Researcher: The binder covers a largely helical surface of a carrier domain-containing protein from an unclassified Mesorhizobium. It is a nanobody, numbered sequentially along its chain.

The target sequence is: MDTLDLLRSALLEECGVEPNTVASSTHLLNDLDIDSLDLLRASYRIERTCGVKLPVQQWIALEYGDAAVEKSPFLVEEVCRYIEGVMNEPPGEKKFGVLGKD

The starting nanobody is: QVQLAESGGGLVQAGGSLRLSCAASGRGFFVIPDGWFRQAPGKERDFVAGIGLGSGSTYYADSVKGRFTITRDNYKNTLYLQMDSLKPEDTAVYYCKGKEFNFRRKEFYDVWGQGTLVTVSS

Modelled complex:
């Protein structure tokens, strides 16, 4: 299972982003020319494909809100880590809402 | 147009409890609910409780500390206000406030729900 390829496929199909421009260090909002509808479509495609709902509202709150975060939740490596983390968790347990210092 | 929907208001006796909910839906997908305000008849809209966008820190007006609890379900993008030990002076229209994210400016601006009436009888 290659979560990066899953993300690249969603970005290509829904946003028209070429897979070779998407690396682990890529920032989805700063480095790609995608808008709010593109982001929504990609997130829904990921949910349909692997059952993981992306908490985009929380990521926006972490990135642009009142918390200090160490790594942006919109970095490709962080998105992939999140998806993998959810897929490996027992049903009914969620790790959302983590405050920004850690 | 912003879409915040409050629910859970109603009539309750003093000492009772109510739980308010505020969900962002439809055109409000990128609205993050973050606070509750209330307006009693003939008064200005007053702050009740708030929660930090990223931090999750909670804030309460002195008049409700220890009786009200604000929470947010980040998975559902839904804000709650648990109101315990209700008093007649809590009677008001309760408004949900949220922050709408603008993707071009990368900034938030405030948006408001329509309000839900809470009546506390003595």
């Amino acid at each position: 299972m290659d979560t990066l390829d899953l993300l690249r496929s969603a970005l290509l199909e829904e946003c028209g982003v070429e897979p070779n421009t998407v690396a682990s260090s890529t920032h989805l909002l700063n480095d790609l020319d995608i808008d709010s509808l593109d982001l929504l479509r990609a997130s829904y495609r990921i949910e349909r494909t692997c059952g993981v709902k992306l908490p985009v509202q929380q990521w926006i709150a972490l990135e642009y809100g009142d918390a200090a975060v160490e790594k942006s939740p919109f970095l490709v490596e962080e998105v992939c880590r999140y998806i993998e983390g959810v897929m490996n968790e027992p049903p009914g347990e969620k790790k959302f809402g983590v405050l920004g210092k850690d | 147009q912003v879409q915040l929907a409050e629910s859970g208001g109603g009539l309750v006796q003093a000492g009772g409890s109510l739980r308010l909910s505020c969900a962002a839906s439809g055109r409000g997908f990128f609205v993050i609910p973050d606070g509750w305000f209330r307006q009693a008849p003939g008064k200005e809209r007053d702050f009740v409780a708030g929660i930090g966008l990223g931090s999750g820190s909670t804030y309460y007006a002195d008049s409700v500390k220890g009786r009200f609890t604000i929470t947010r379900d980040n998975y559902k993008n839904t804000l709650y206000l648990q109101m315990d030990s209700l008093k007649p002076e809590d009677t008001a229209v309760y408004y949900c406030k949220g922050k709408e994210f603008n993707f071009r400016r990368k900034e938030f601006y405030d948006v408001w729900g329509q309000g839900t009436l809470v009546t506390v009888s003595s």

What lies on that surface?

Modeller: The target offers a hydrophobic patch around L39, L40, I60 and Y64, met by the nanobody's CDR1 and CDR3. CDR2 reaches a target loop at D66, and framework residues lie against target K53, Q57 and Q58. All structures and outcomes here are computed, and none comes from a measurement.

Researcher: Binder S55, in CDR2, hydrogen bonds to target D66 through both backbone and side chain. What does S55R do?

Modeller: It is predicted to be harmful relative to the starting design. Arginine rests against target A67, and both bonds to D66 disappear. A positive charge near aspartate looks attractive, but this side chain is probably too long to reproduce serine's close fit.

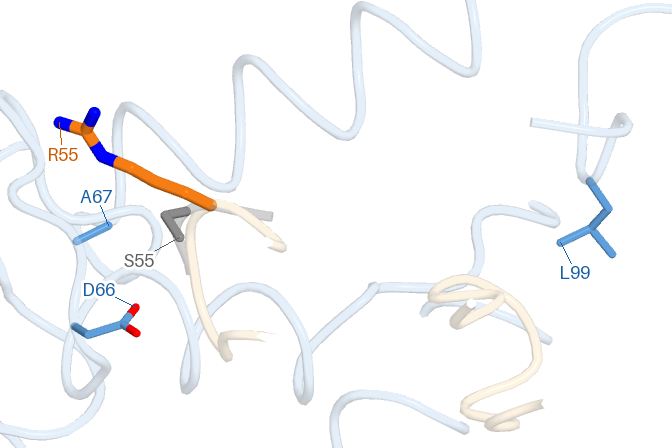
S55R beside target D66, A67 and L99, with the old side chain gray, the new one orange and target residues blue. In every panel, a dashed line is a polar contact in that particular model; the text counts only contacts that most of the models share.

Researcher: In CDR3, F108 lies against target I60 and Y64. How does F108W compare with the start?

Modeller: This mutation is also predicted to be harmful. Tryptophan keeps both partners, reaches target A61 and hydrogen bonds to the Y64 backbone. However, binder F29 loses its hold on target Q57, which bonds to binder N77 instead. The larger ring may gain local contacts at the expense of the fit elsewhere.

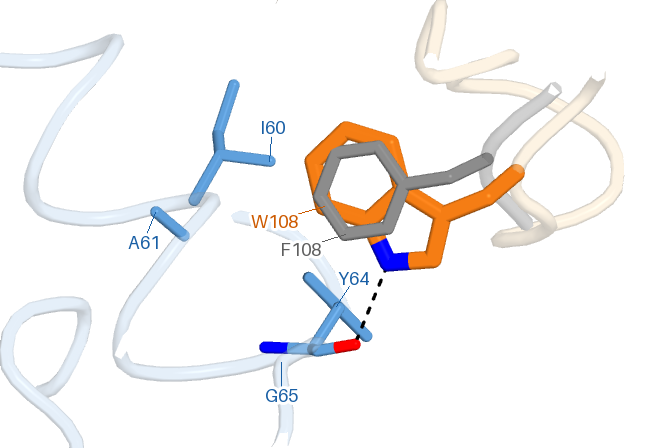
F108W with target I60, A61, Y64 and G65.

Researcher: The backbone of G54, in CDR2, hydrogen bonds to target D66. What about G54V?

Modeller: The prediction is a harmful change. Valine touches target A61, L62 and A67, but binder positions 54 and 55 both lose their bonds to D66, and binder L53 leaves target G65. Having no side chain probably lets glycine bring the loop close enough to make those bonds.

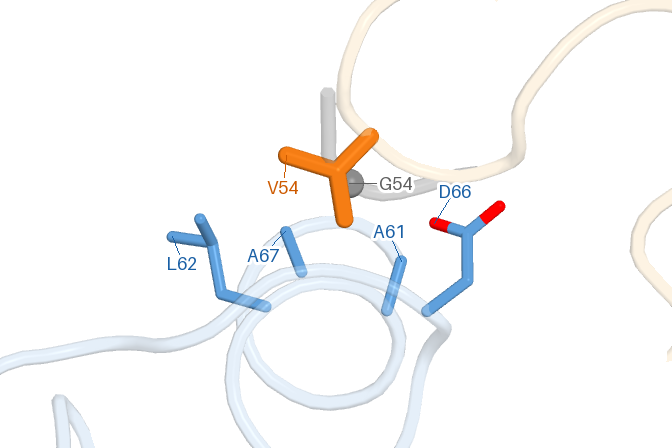
G54V with target A61, L62, D66 and A67.

Researcher: F101, in CDR3, also sits against target I60 and Y64. How does F101W fare?

Modeller: It is predicted to be harmless, about level with the start, and is not carried forward. Tryptophan keeps both contacts, although binder K106 loses touch with Y64. There seems to be room for a larger aromatic ring, but no reward for it.

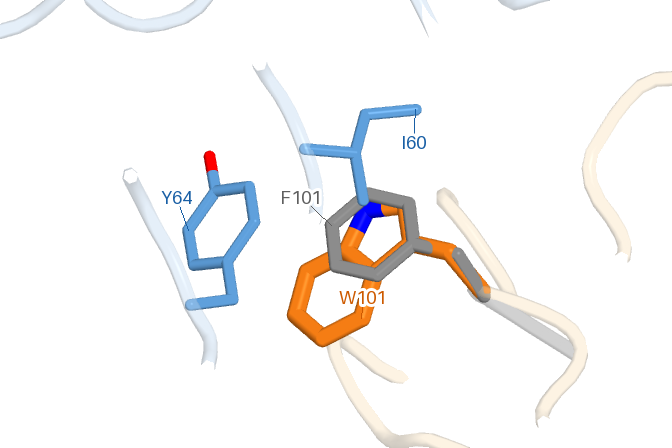
F101W with target I60 and Y64.

Researcher: Back at binder S55, with its two bonds to target D66, what happens with S55T?

Modeller: The mutant is predicted to be essentially unchanged, so serine stays. Threonine preserves both bonds and adds packing against target D66 and A67. Taken with the arginine result, this suggests that a short side chain bearing a hydroxyl is what suits the position.

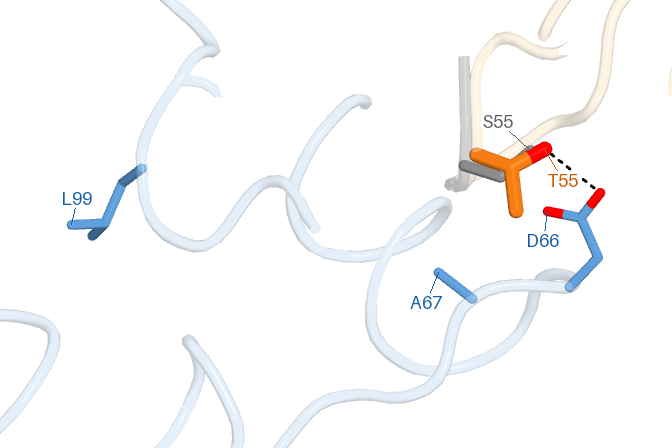
S55T with target D66, A67 and L99.

Researcher: K106, in CDR3, leans on target Y64. What is the effect of K106I?

Modeller: Isoleucine is predicted to be harmful here. It still touches Y64, so the contacts don't explain the result. Lysine's flexibility or its charge may matter in this exposed loop.

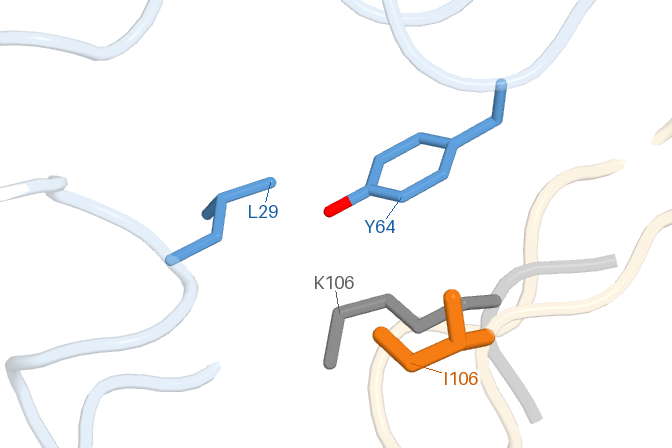
K106I with target L29 and Y64.

Researcher: Binder F29, in CDR1, contacts target L40 and Q57, and its backbone hydrogen bonds to Q57. What does F29L do?

Modeller: In this setting it is predicted to be harmless, with no gain to justify keeping it. Leucine only grazes Q57, and the binder's framework loses a hydrogen bond from N74 to target Q58 and the contact of Y75 with target K53. A new bond between binder N77 and Q57 may partly compensate.

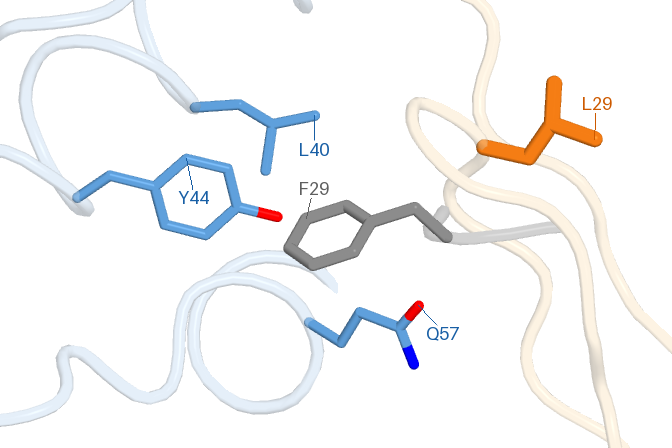
F29L with target L40, Y44 and Q57.

Researcher: Binder L53, in CDR2, rests on target G65. And L53I?

Modeller: The predicted effect is neutral, and the start remains the best design so far. Isoleucine makes the same contact with G65, though the bond from binder N74 to target Q58 goes. This spot apparently accepts either shape of aliphatic side chain.

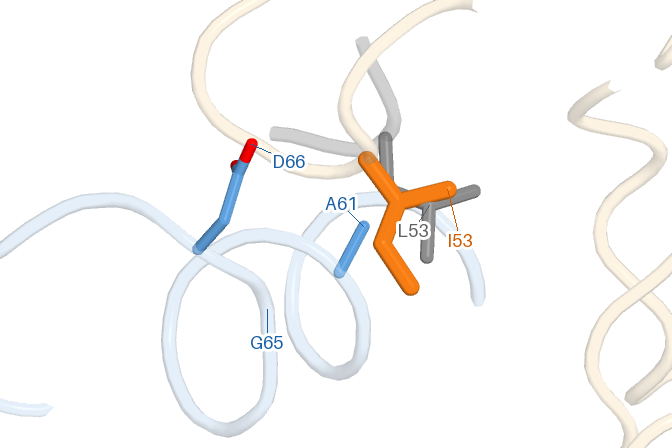
L53I with target A61, G65 and D66.

Researcher: Take binder G54 again, whose backbone bonds to target D66. How does G54L turn out?

Modeller: It is predicted to be very harmful. The mutant has no reliable placement on the target, so there are no new contacts to interpret. As with valine, the likely trouble is added bulk where the loop needs a close approach or glycine's backbone freedom.

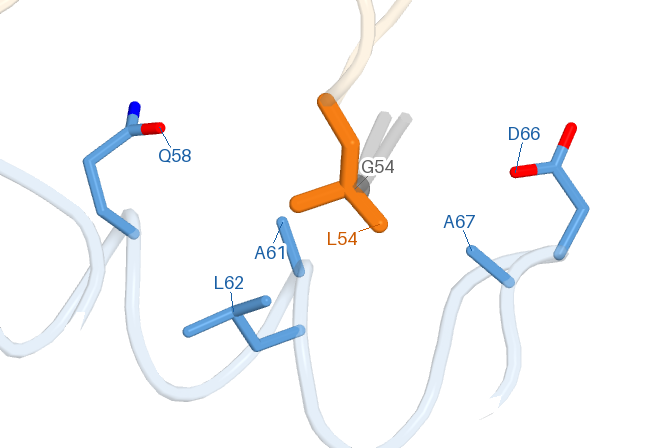
G54L with target Q58, A61, L62, D66 and A67.

Researcher: What if binder F101, against target I60 and Y64, is changed by F101I?

Modeller: That is predicted to be severely harmful, leaving the binding arrangement uncertain. Since tryptophan is tolerated, hydrophobicity alone seems insufficient. A broad, flat ring may be needed to cover I60 and Y64, or to support the shape of CDR3.

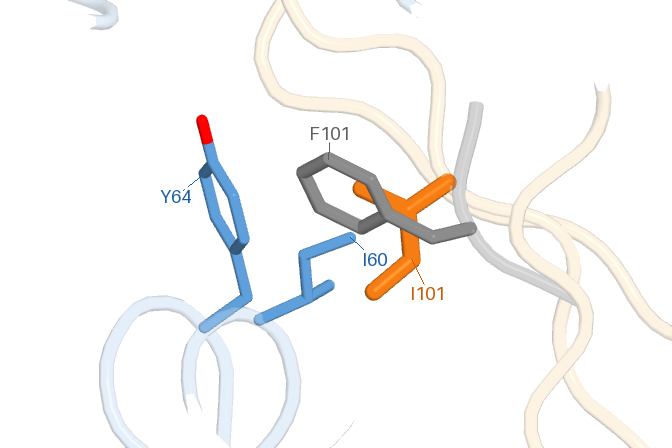
F101I with target I60 and Y64.

Researcher: G56, in CDR2, has no consistent contact with the target. What comes of G56V?

Modeller: A harmful effect is predicted. Valine reaches target D66 and A67, and the whole binder shifts. Binder S57 now bonds to D66 and binder F103 to target S36, but the S55 side chain loses D66, and binder L53 loses target G65. Glycine may help set the loop's shape even without touching the target.

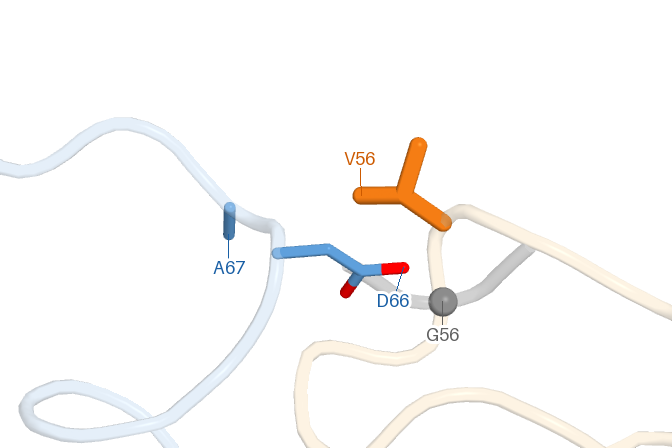
G56V with target D66 and A67, the old binder overlaid on the new pose.

Researcher: Returning to binder F108 and its contacts with target I60 and Y64, what about F108T?

Modeller: Compared with the start, it is predicted to be harmful. Threonine makes no lasting target contact, and binder K106 also leaves Y64. Binder R104 gains a salt bridge to target D33, and K106 a bond to the backbone of target L29, but these apparently don't make up the loss. With both tryptophan and threonine doing worse, phenylalanine seems well sized for this site.

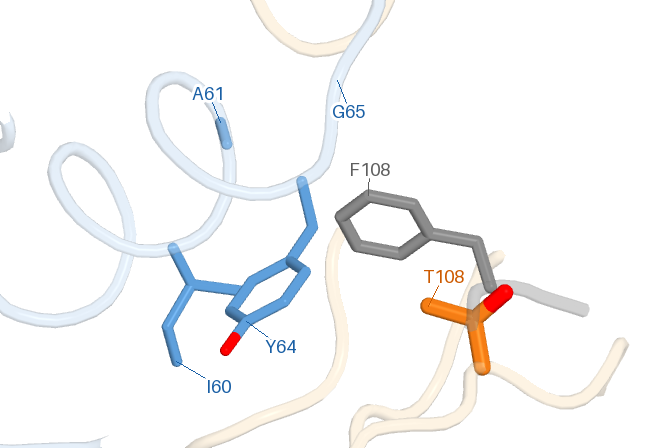
F108T with target I60, A61, Y64 and G65.

Researcher: F103, in CDR3, touches target L29, S36, L39 and I60. How does F103L compare?

Modeller: This one is predicted to be helpful, and the mutant becomes the best design so far. Leucine contacts target D35 and L39, fewer partners than the ring has. Elsewhere, binder F30 reaches target L39, binder F29 trades packing on target Q57 for V56, and the backbone of binder Y75 bonds to target K53. The smaller side chain may let CDR1 settle further onto the hydrophobic patch.

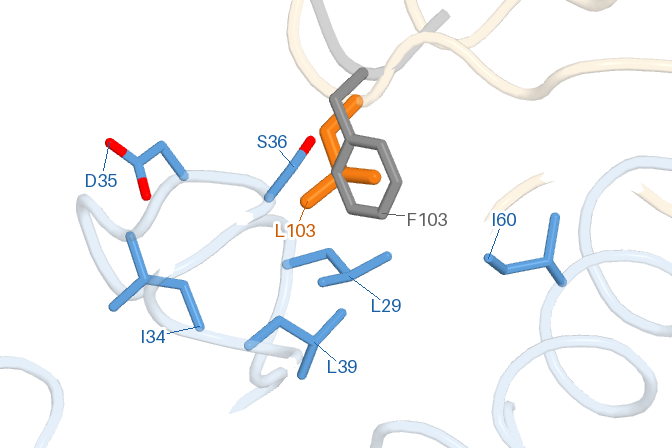
F103L with target L29, I34, D35, S36, L39 and I60.

Researcher: With F103L in place, binder F29 touches target L40 and V56 and keeps its backbone bond to Q57. What does F29L do now?

Modeller: Against the best design so far, it is predicted to be harmful. Leucine retains L40 and the Q57 bond but gives up V56, which binder F30 picks up. Binder I32 loses target I60, and binder Y75 loses target K53. The same mutation is neutral in the starting design, so the ring's value probably depends on how the neighbouring loops sit.

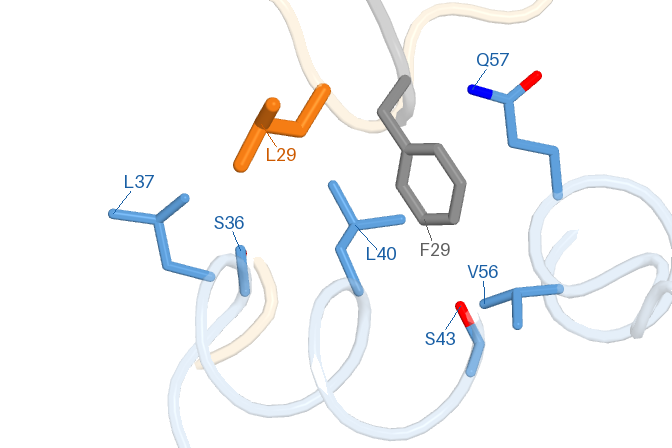
F29L with target S36, L37, L40, S43, V56 and Q57.

Researcher: In that same F103L design, CDR1 residue I32 lies against target Q57, I60 and A61. What about I32E?

Modeller: The mutation is predicted to be harmful, so isoleucine stays. Glutamate holds only Q57, and the backbone bonds from binder F29 to target Q57 and from binder Y75 to target K53 are lost. A carboxylate is costly to remove from water, and the nonpolar I60 and A61 likely offer it nothing in return.

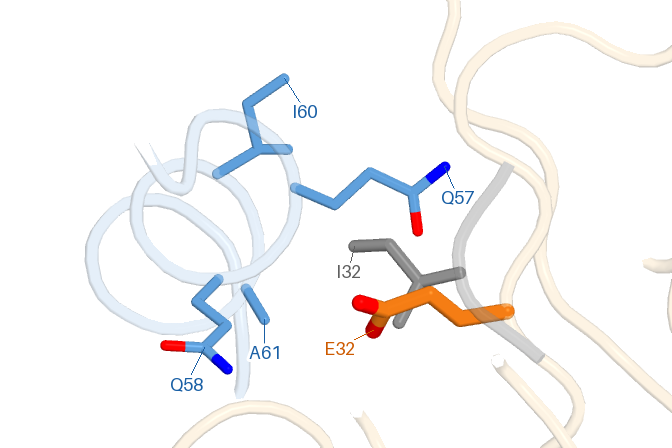
I32E with target Q57, Q58, I60 and A61.

Researcher: Binder F30, also in CDR1, now touches target S36, L39 and I60. What happens with F30Y?

Modeller: Tyrosine is predicted to be helpful, and it joins F103L in the best design so far. It keeps all three contacts and adds hydrogen bonds to the target backbone at S36 and L40, while binder L103 gains contact with S36. The ring probably does the same packing job as before, with the hydroxyl anchoring it to the helix.

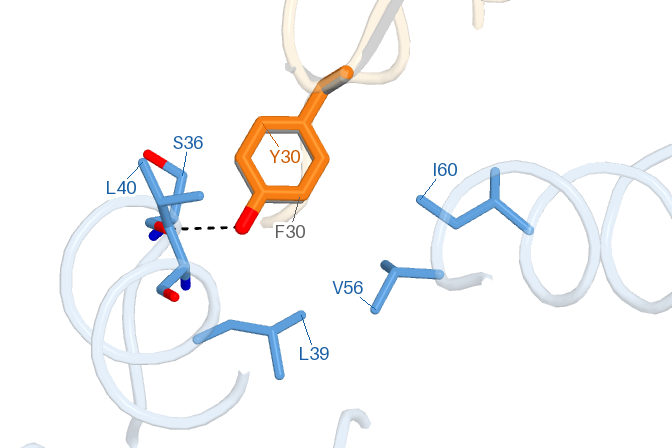
F30Y with target S36, L39, L40, V56 and I60.

Researcher: N102, in CDR3, makes no persistent target contact. What does N102L do to the design carrying both mutations?

Modeller: It is predicted to be strongly harmful, and no dependable bound arrangement emerges. Target contacts cannot explain this. Asparagine may support the loop conformation that positions its neighbours, F101 and L103.

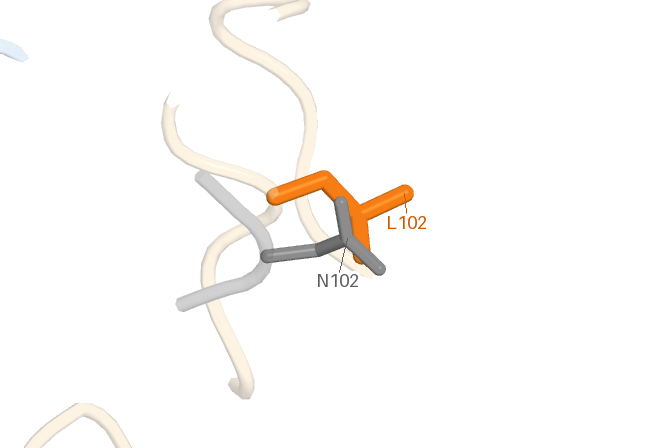
N102L, with no target residue near enough to be drawn.

Researcher: Which design is best overall?

Modeller: The one carrying F30Y and F103L. It is predicted to improve on the start, with moderate confidence in its interface.

Its sequence is: QVQLAESGGGLVQAGGSLRLSCAASGRGFYVIPDGWFRQAPGKERDFVAGIGLGSGSTYYADSVKGRFTITRDNYKNTLYLQMDSLKPEDTAVYYCKGKEFNLRRKEFYDVWGQGTLVTVSS

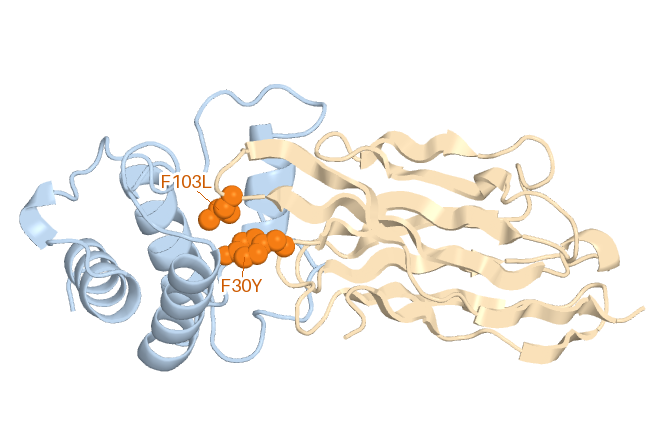
The whole final complex, with the target pale blue, the binder pale orange and the side chains that differ from the start as orange spheres.

Researcher: So what does this target want from a binder?

Modeller: The predictions favor a well-fitted hydrophobic cover for target L39, L40, V56, I60 and Y64, with hydrogen bonds around it. In CDR3, that means an aromatic ring at 101 and phenylalanine at 108 against I60 and Y64, leucine at 103 against L39, and lysine over isoleucine at 106. In CDR1, they favor phenylalanine at 29 once leucine is at 103, nonpolar isoleucine at 32, and tyrosine at 30 to bond with the target's helical backbone.

In CDR2, they favor leucine or isoleucine at 53, glycines at 54 and 56, and serine or threonine at 55 to hold target D66. Binder N74, Y75 and N77 add framework contacts, though no mutation tests them.

The changes to avoid are bulk at those glycines, arginine at 55, a negative charge at 32, loss of the rings at 101 or 108, and leucine in place of N102. Extra contacts alone are a poor guide, since a larger side chain can gain neighbours while the predicted fit as a whole gets worse.